# Side-chain choices for a minibinder against a Polynucleobacter lysozyme inhibitor domain

How do you grip a set of strands where greasy side chains sit among charged ones? Covering leucine and valine is generally rewarding, but any charge or backbone group covered along with them loses water and needs a new partner. That is the problem posed by this site on the C-type lysozyme inhibitor domain-containing protein from Polynucleobacter.

Target sequence: MSTLLKSASMRTQGALVSLLLTLALWGCDAQAPKVEAIDSQSKTLSCSLNGSPIQIFITKGSLDASVLYEGKEIKVNLLEVKDFYQILMRFDPQIGQLKMNKMGNELTQVKAGNEQVATCVAELKKS

Starting minibinder, 65 residues: QSRLERNIIRIFRKAPKWAGDEEKERRIVKRLLELFPEEDEETMRRNAEKYSPEEAKNVIDYVLQ

In silico complex, binder last:
């Protein structure tokens, strides 16, 4: 019984924990280049959606943003997930789901099981 | 339960209007993982640290709609 509790595998698991700590240090290491957060600077992202212009207005330091589409201003939230920002907005079947890549230059629309990708142009606002 | 789920709950807890509501917490976790099944723990931890109470409320409102 104590052999199972003291098994060398706990020491091996300790080595795995040490490995994980090493990876965490490297992941937090400033040497790894990292794309700046989408809200690091105020900006306007101009993209295309359903053949029409769409603009996303981002204020520095805030993940609550606004969208101008078809003459309407819509409040949204930019939820960071592993590989992109999900643009959180009230569901609209004409819009579907919107994802912005971490660079802020590709808008992906997922609608009726299909993906469409549009390039976005960023206009930075100094502040 | 999982570290991922705990960090999602941390976002919920920044908007304390629903404090102590375990059923809402389960629903938020379930719904958020349905929307983002490939989500990772570290990203959700950063979200939980970064979100203001108002931003957290907006995420919750989206998830629960």
């Amino acid at each position: 019984m104590s052999t199972l509790l003291k098994s060398a595998s706990m020491r091996t698991q300790g080595a795995l924990v040490s490995l994980l700590l090493t990876l965490a240090l490297w992941g937090c290491d400033a040497q790894a280049p990292k794309v700046e957060a989408i809200d690091s600077q105020s900006k306007t992202l101009s993209c295309s959606l359903n053949g029409s212009p769409i603009q996303i207005f981002i204020t520095k330091g805030s993940l609550d943003a606004s969208v101008l589409y078809e003459g309407k201003e819509i409040k949204v939230n930019l939820l960071e997930v592993k590989d992109f920002y999900q643009i959180l907005m009230r569901f609209d079947p004409q819009i579907g789901q919107l994802k912005m890549n971490k660079m802020g230059n590709e808008l992906t629309q997922v609608k009726a099981g299909n993906e469409q990708v549009a390039t976005c142009v960023a206009e930075l606002k100094k502040s | 339960q999982s570290r991922l789920e705990r960090n999602i709950i941390r976002i919920f807890r920044k908007a304390p209007k629903w404090a102590g509501d375990e059923e809402k917490e389960r629903r938020i976790v379930k719904r958020l993982l349905e929307l983002f099944p490939e989500e990772d723990e570290e990203t959700m931890r950063r979200n939980a640290e970064k979100y203001s109470p108002e931003e957290a409320k907006n995420v919750i409102d989206y998830v629960l709609q």

All structures and binding effects here are computed, not measured. Each variant is compared with the parent sequence, meaning the best design up to that point, and every change is made in the binder.

## T to S at position 43

It seems that T to S at position 43 is favorable to predicted binding. Both residues, in helix 3, rest against target E80 and V81, but serine adds a hydrogen bond to the V81 backbone. Nearby, binder E38 gains a backbone hydrogen bond with target K82, while binder E39 and Y51 each lose a hydrogen bond. Dropping the methyl group may let this region settle against the strand. S43 is carried forward.

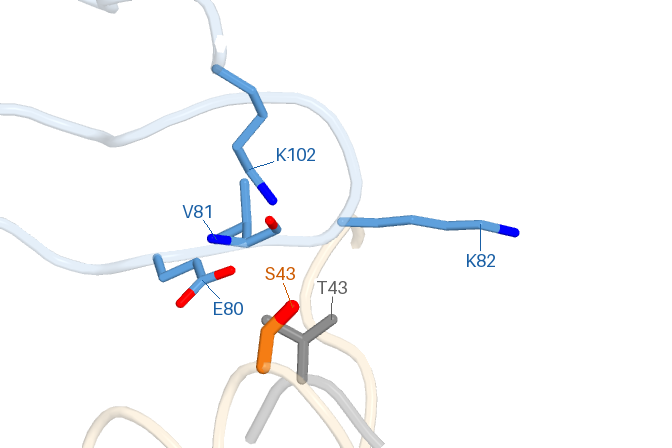
T to S at position 43, with the old side chain gray, the new one orange, and target E80, V81, K82 and K102 blue. Dashes in these pictures mark polar contacts in a single prediction; the text follows the consensus of the predictions, so the two can differ.

## D to T at position 40

D to T at position 40 probably leaves the modelled binding just as tight. Either loop residue lies against target K82, so a negative charge appears unnecessary here. The hydrogen bond from binder S43 shifts from the backbone of target V81 to that of E80. The parent sequence keeps D40.

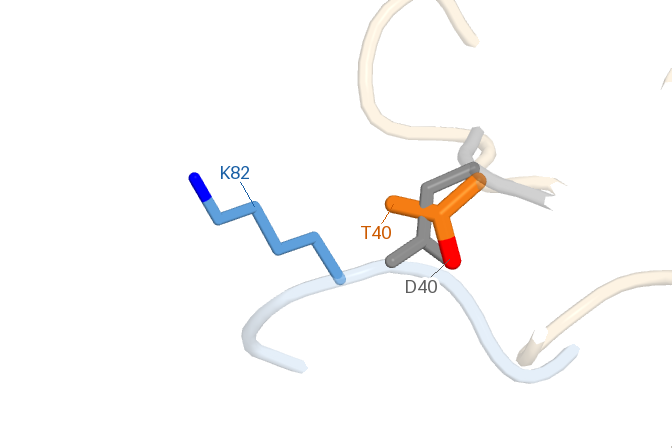
D to T at position 40, beside target K82.

## E to I at position 39 and S to R at position 43

With E to I at position 39 and S to R at position 43, predicted affinity decreases. Isoleucine touches target L79 as well as V81. Arginine leaves target E80 and moves its hydrogen bond to the backbone of K82, which loses contact with binder D40. The long arginine may fit poorly, but neither change is isolated, and neither is kept.

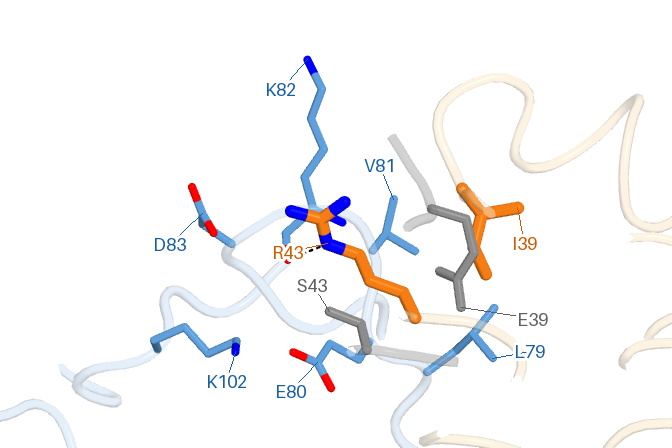
E to I at position 39 and S to R at position 43, near target L79, E80, V81 and K82.

## E to W at position 38

For the variant with E to W at position 38, predicted affinity declines sharply. In the parent sequence, this loop glutamate lies against target V81 and F84 and pairs backbone to backbone with K82. The variant has no reliably modelled pose, so it is only an inference that the bulky indole disrupts that pairing. E38 stays.

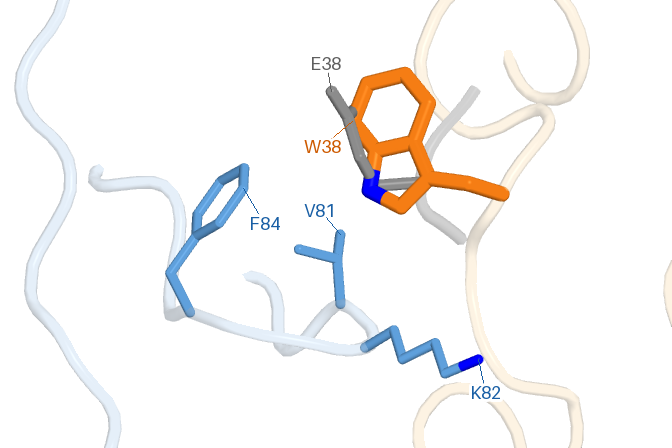
E to W at position 38, laid onto the parent sequence's pose, with target V81, K82 and F84.

## D to Q at position 40

Introduced into the binder, D to Q at position 40 severely compromises computed affinity. Aspartate touches target K82, whereas the glutamine variant cannot be placed with confidence. Threonine is also neutral and is tolerated, so lost charge alone is an unlikely cause, and the contacts leave the drop unexplained. D40 stays.

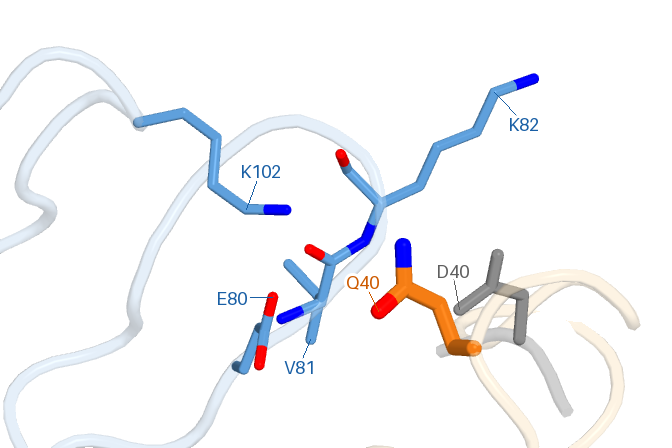
D to Q at position 40, with target E80, V81, K82 and K102.

## S to D at position 43

S to D at position 43 seems strongly unfavorable to predicted binding. The serine hydroxyl can donate a hydrogen bond to the target V81 backbone. Aspartate cannot, and it would bring a negative charge next to target E80. That is a plausible explanation, although the variant's pose is uncertain. S43 remains.

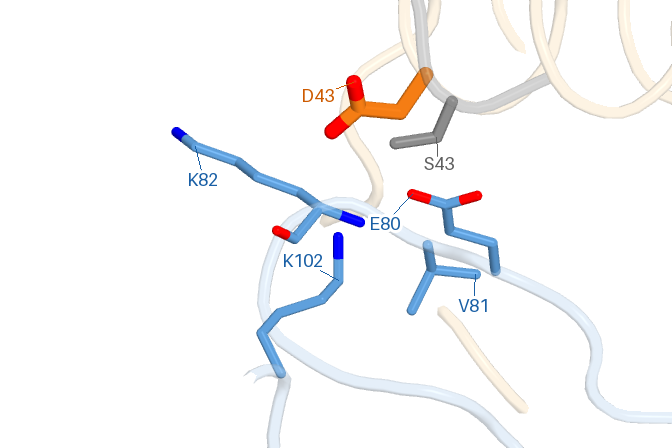
S to D at position 43, with target E80, V81, K82 and K102.

## R to G at position 46 and N to K at position 47

Together, R to G at position 46 and N to K at position 47 are expected to leave binding far weaker. Both parent residues reach from helix 3 to target E80, the arginine forming a salt bridge and the asparagine hydrogen bonding to its backbone. Glycine may also destabilize the helix. No dependable complex emerges, and this pair alone cannot apportion the loss. Both changes are dropped.

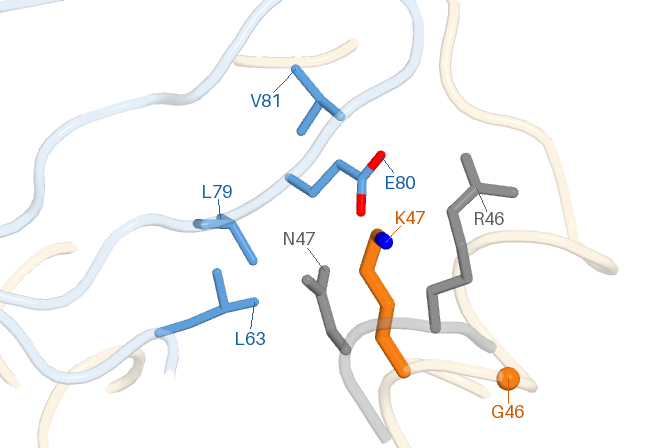
R to G at position 46 and N to K at position 47, with target L63, L79, E80 and V81.

## Y to F at position 51 and V to A at position 59

With Y to F at position 51 and V to A at position 59, predicted affinity decreases. The loop tyrosine touches target L63 and hydrogen bonds to the L78 backbone, while phenylalanine, lacking the hydroxyl, meets target L79 instead. In helix 4, alanine hardly reaches target L88, which valine covers. Either loss could matter, and neither change is kept.

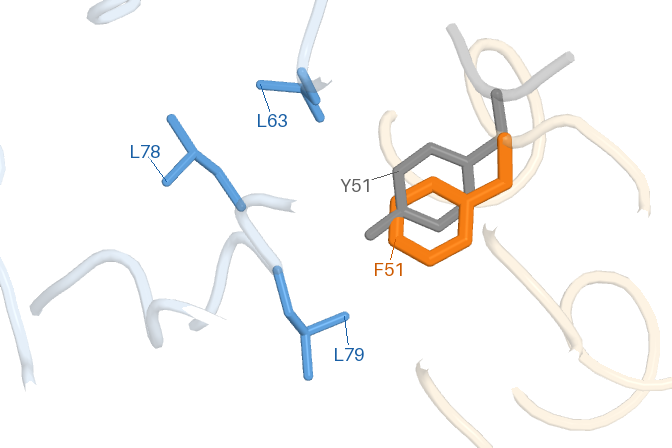
Y to F at position 51, with target L63, L78 and L79.

## S to Y at position 43

For S to Y at position 43, computed affinity declines steeply. Tyrosine spreads across target E80, V81 and K82 but lacks serine's hydrogen bond to the backbone. Binder E38 and D40 both lose their hold on target K82, suggesting that the ring displaces the neighboring loop. New contacts from binder F36 and Y62 apparently do not compensate. S43 stays.

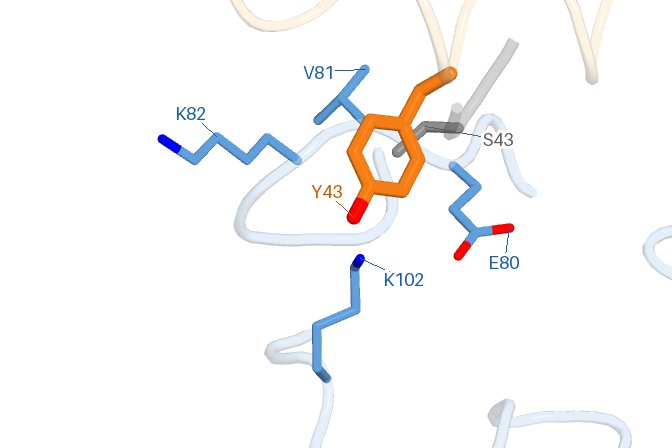
S to Y at position 43, with target E80, V81, K82 and K102.

## Y to F at position 62

Introducing Y to F at position 62 conserves predicted affinity. This helix 4 ring stays on target L88 while letting go of M89. Binder F36 picks up target V81 and F84, perhaps offsetting contacts lost by binder E38. The hydroxyl looks dispensable, but the parent sequence retains Y62.

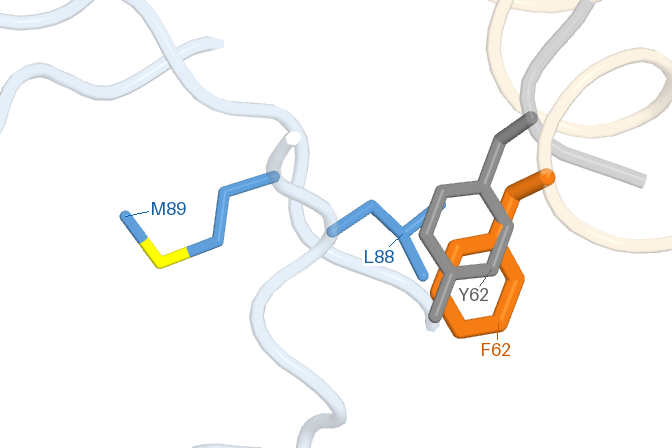
Y to F at position 62, with target L88 and M89.

## R to E at position 46

R to E at position 46 appears highly unfavorable to predicted binding. The change replaces the salt bridge partner of target E80 with another acid. Repulsion is a reasonable inference, though there is no trustworthy pose to confirm it. R46 is retained.

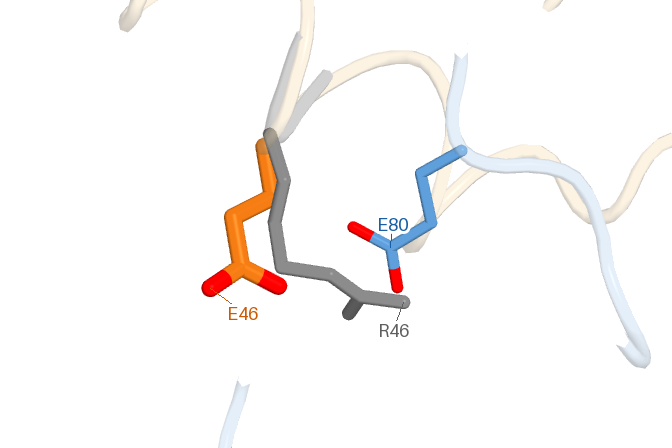
R to E at position 46, laid onto the parent sequence's pose, with target E80.

## M to N at position 44

M to N at position 44 probably loosens the modelled binding. Methionine only grazes target L79, and asparagine makes no lasting target contact, so the interface explains little. Asparagine is a poorer helix former and may support helix 3 less well. M44 stays.

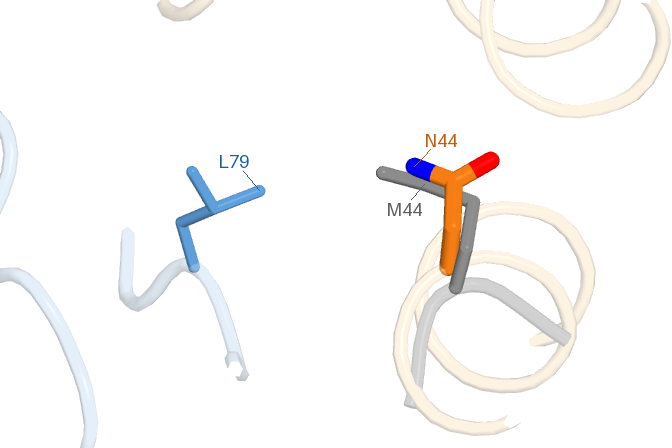
M to N at position 44, with target L79.

## N to D at position 47 and Y to F at position 62

With N to D at position 47 and Y to F at position 62, predicted affinity falls far below that of the parent sequence, and the pose is unresolved. Because the change at 62 is tolerated alone, suspicion falls on 47. Aspartate lacks the amide donor that can bond to the target E80 backbone, and it adds a like charge beside that residue. Neither change is kept.

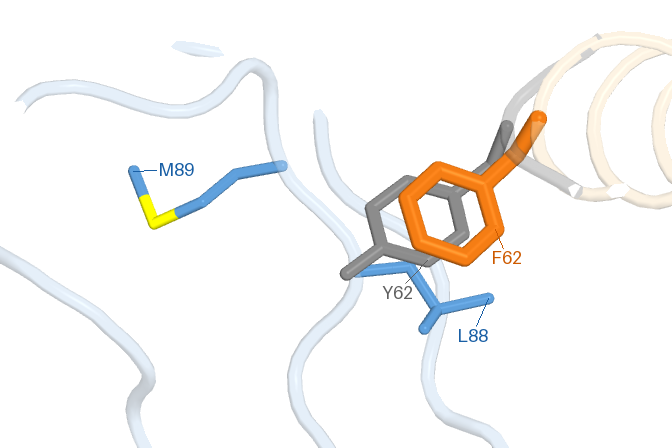
Y to F at position 62, laid onto the parent sequence's pose, with target L88 and M89.

## N to K at position 47

For N to K at position 47 alone, computed affinity declines sharply. Lysine might look like a good partner for target E80, but asparagine's hydrogen bond is to the backbone, and the variant finds no convincing pose. Taken with the aspartate result, this suggests that a short, neutral amide fits better than either charge. N47 remains.

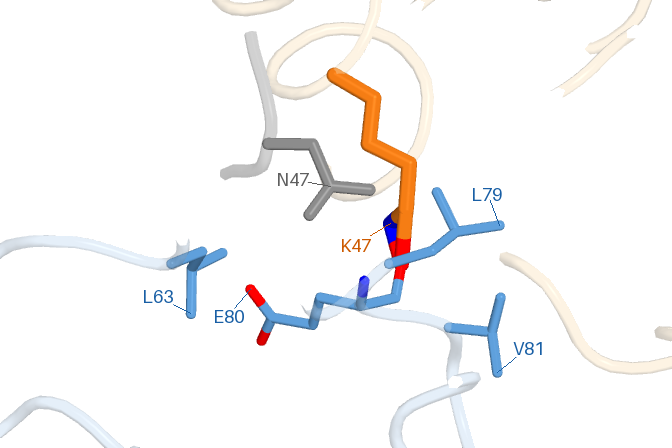
N to K at position 47, with target L63, L79, E80 and V81.

## E to A at position 39

Introduced into the binder, E to A at position 39 greatly improves predicted affinity. The loop glutamate rests on target V81, which alanine only brushes, so direct contact does not explain the gain. Elsewhere, binder R46 adds packing against target E80, binder E55 hydrogen bonds to target S62, and binder V59 reaches target N77. Removing an acid from beside a nonpolar side chain may lower the cost of shedding water and let the binder seat better. A39 is carried forward.

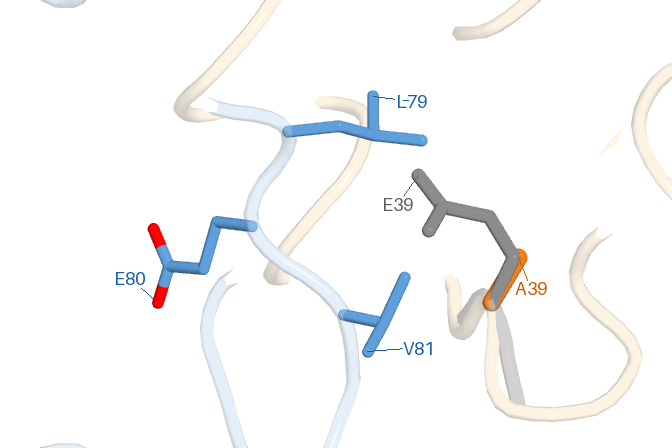
E to A at position 39, with target L79, E80 and V81.

## W to Y at position 18 and E to S at position 55

It seems that W to Y at position 18 with E to S at position 55 favors predicted binding. Loop position 18 has no persistent target contact either way. In helix 4, glutamate hydrogen bonds to target S62 and the backbone of L63 and D64, but holds its charge close to the D64 carboxylate. Serine instead simply hydrogen bonds to target D64. Relief of repulsion is plausible, although neither change is tested alone. Both join the parent sequence.

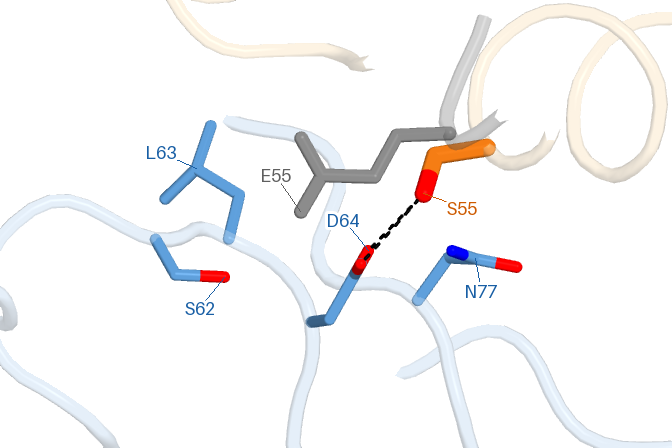
E to S at position 55, with target S62, L63, D64 and N77.

## I to F at position 28 and F to Y at position 36

I to F at position 28 with F to Y at position 36 is expected to leave binding about as tight. Position 28, in helix 2, makes no regular target contact before or after. The loop ring at 36 keeps target L79 and Q86 but loses L88, while binder Y62 gains contact with target M89. These shifts may cancel. Neither change is adopted.

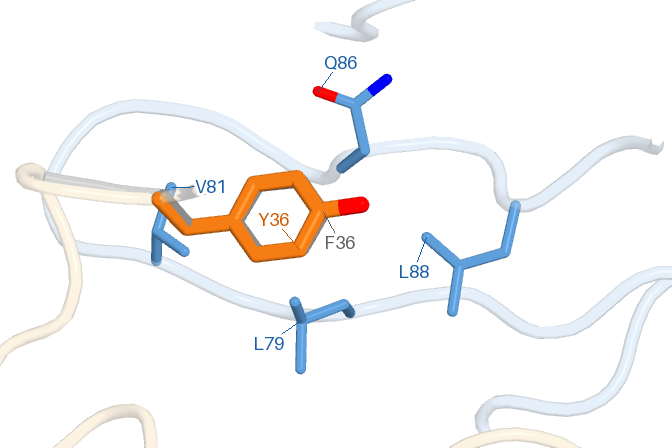
F to Y at position 36, with target L79, V81, Q86 and L88.

## F to S at position 36

With F to S at position 36, predicted affinity decreases. Phenylalanine covers target L79, Q86 and L88, whereas serine offers only a hydrogen bond to Q86. Binder L35 and D40 also gain hydrogen bonds, but these apparently cannot replace the ring's burial of nonpolar surface. F36 stays.

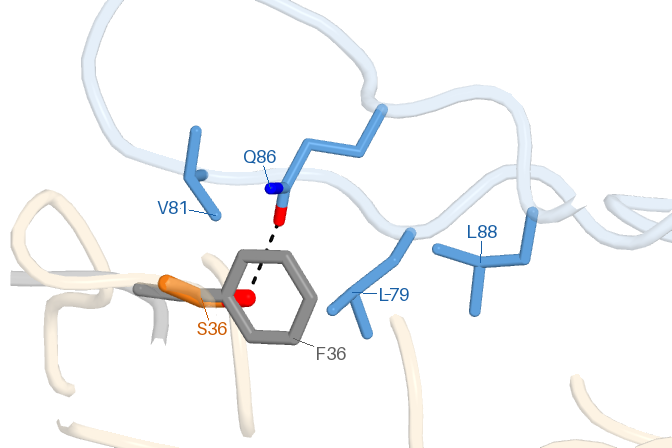
F to S at position 36, with target L79, V81, Q86 and L88.

## What this target wants from a binder

The best design combines W to Y at position 18, E to A at position 39, T to S at position 43 and E to S at position 55. It is predicted to bind far better than the start, with a confidently modelled interface.

Final sequence: QSRLERNIIRIFRKAPKYAGDEEKERRIVKRLLELFPEADEESMRRNAEKYSPESAKNVIDYVLQ

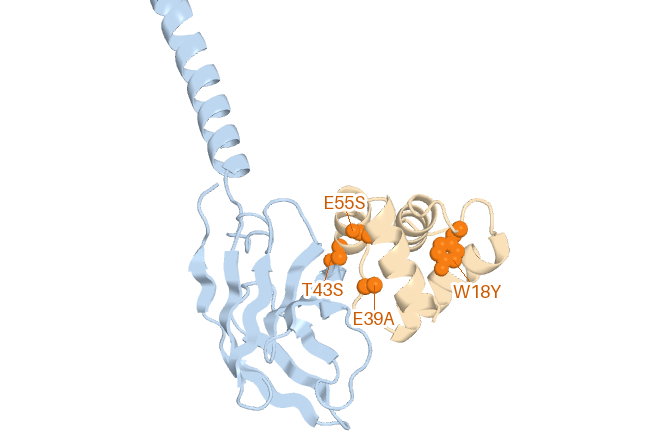
The final complex, with the target pale blue, the binder pale orange, and side chains that differ from the start as orange spheres.

The predictions favor precise polar contacts along target E80 to K82. On the binder, that means a small hydroxyl at 43, a neutral amide at 47 and arginine at 46, with the E38 backbone pairing alongside. Binder Y51 extends the backbone recognition to target L78, and binder K50, never varied here, forms a salt bridge with target D39.

They also favor nonpolar cover over target L79 and L88, supplied by an aromatic ring at binder position 36, valine at 59, and either tyrosine or phenylalanine at 62. Alanine is preferred to glutamate at binder position 39, and serine probably is at 55, though that evidence comes from a paired change.

The binder changes to avoid, by these predictions, are bulk or an acid at 43, an acid at 46, a charge at 47, tryptophan at 38, glutamine at 40, asparagine at 44, loss of the ring at 36, and trimming 51 and 59 together.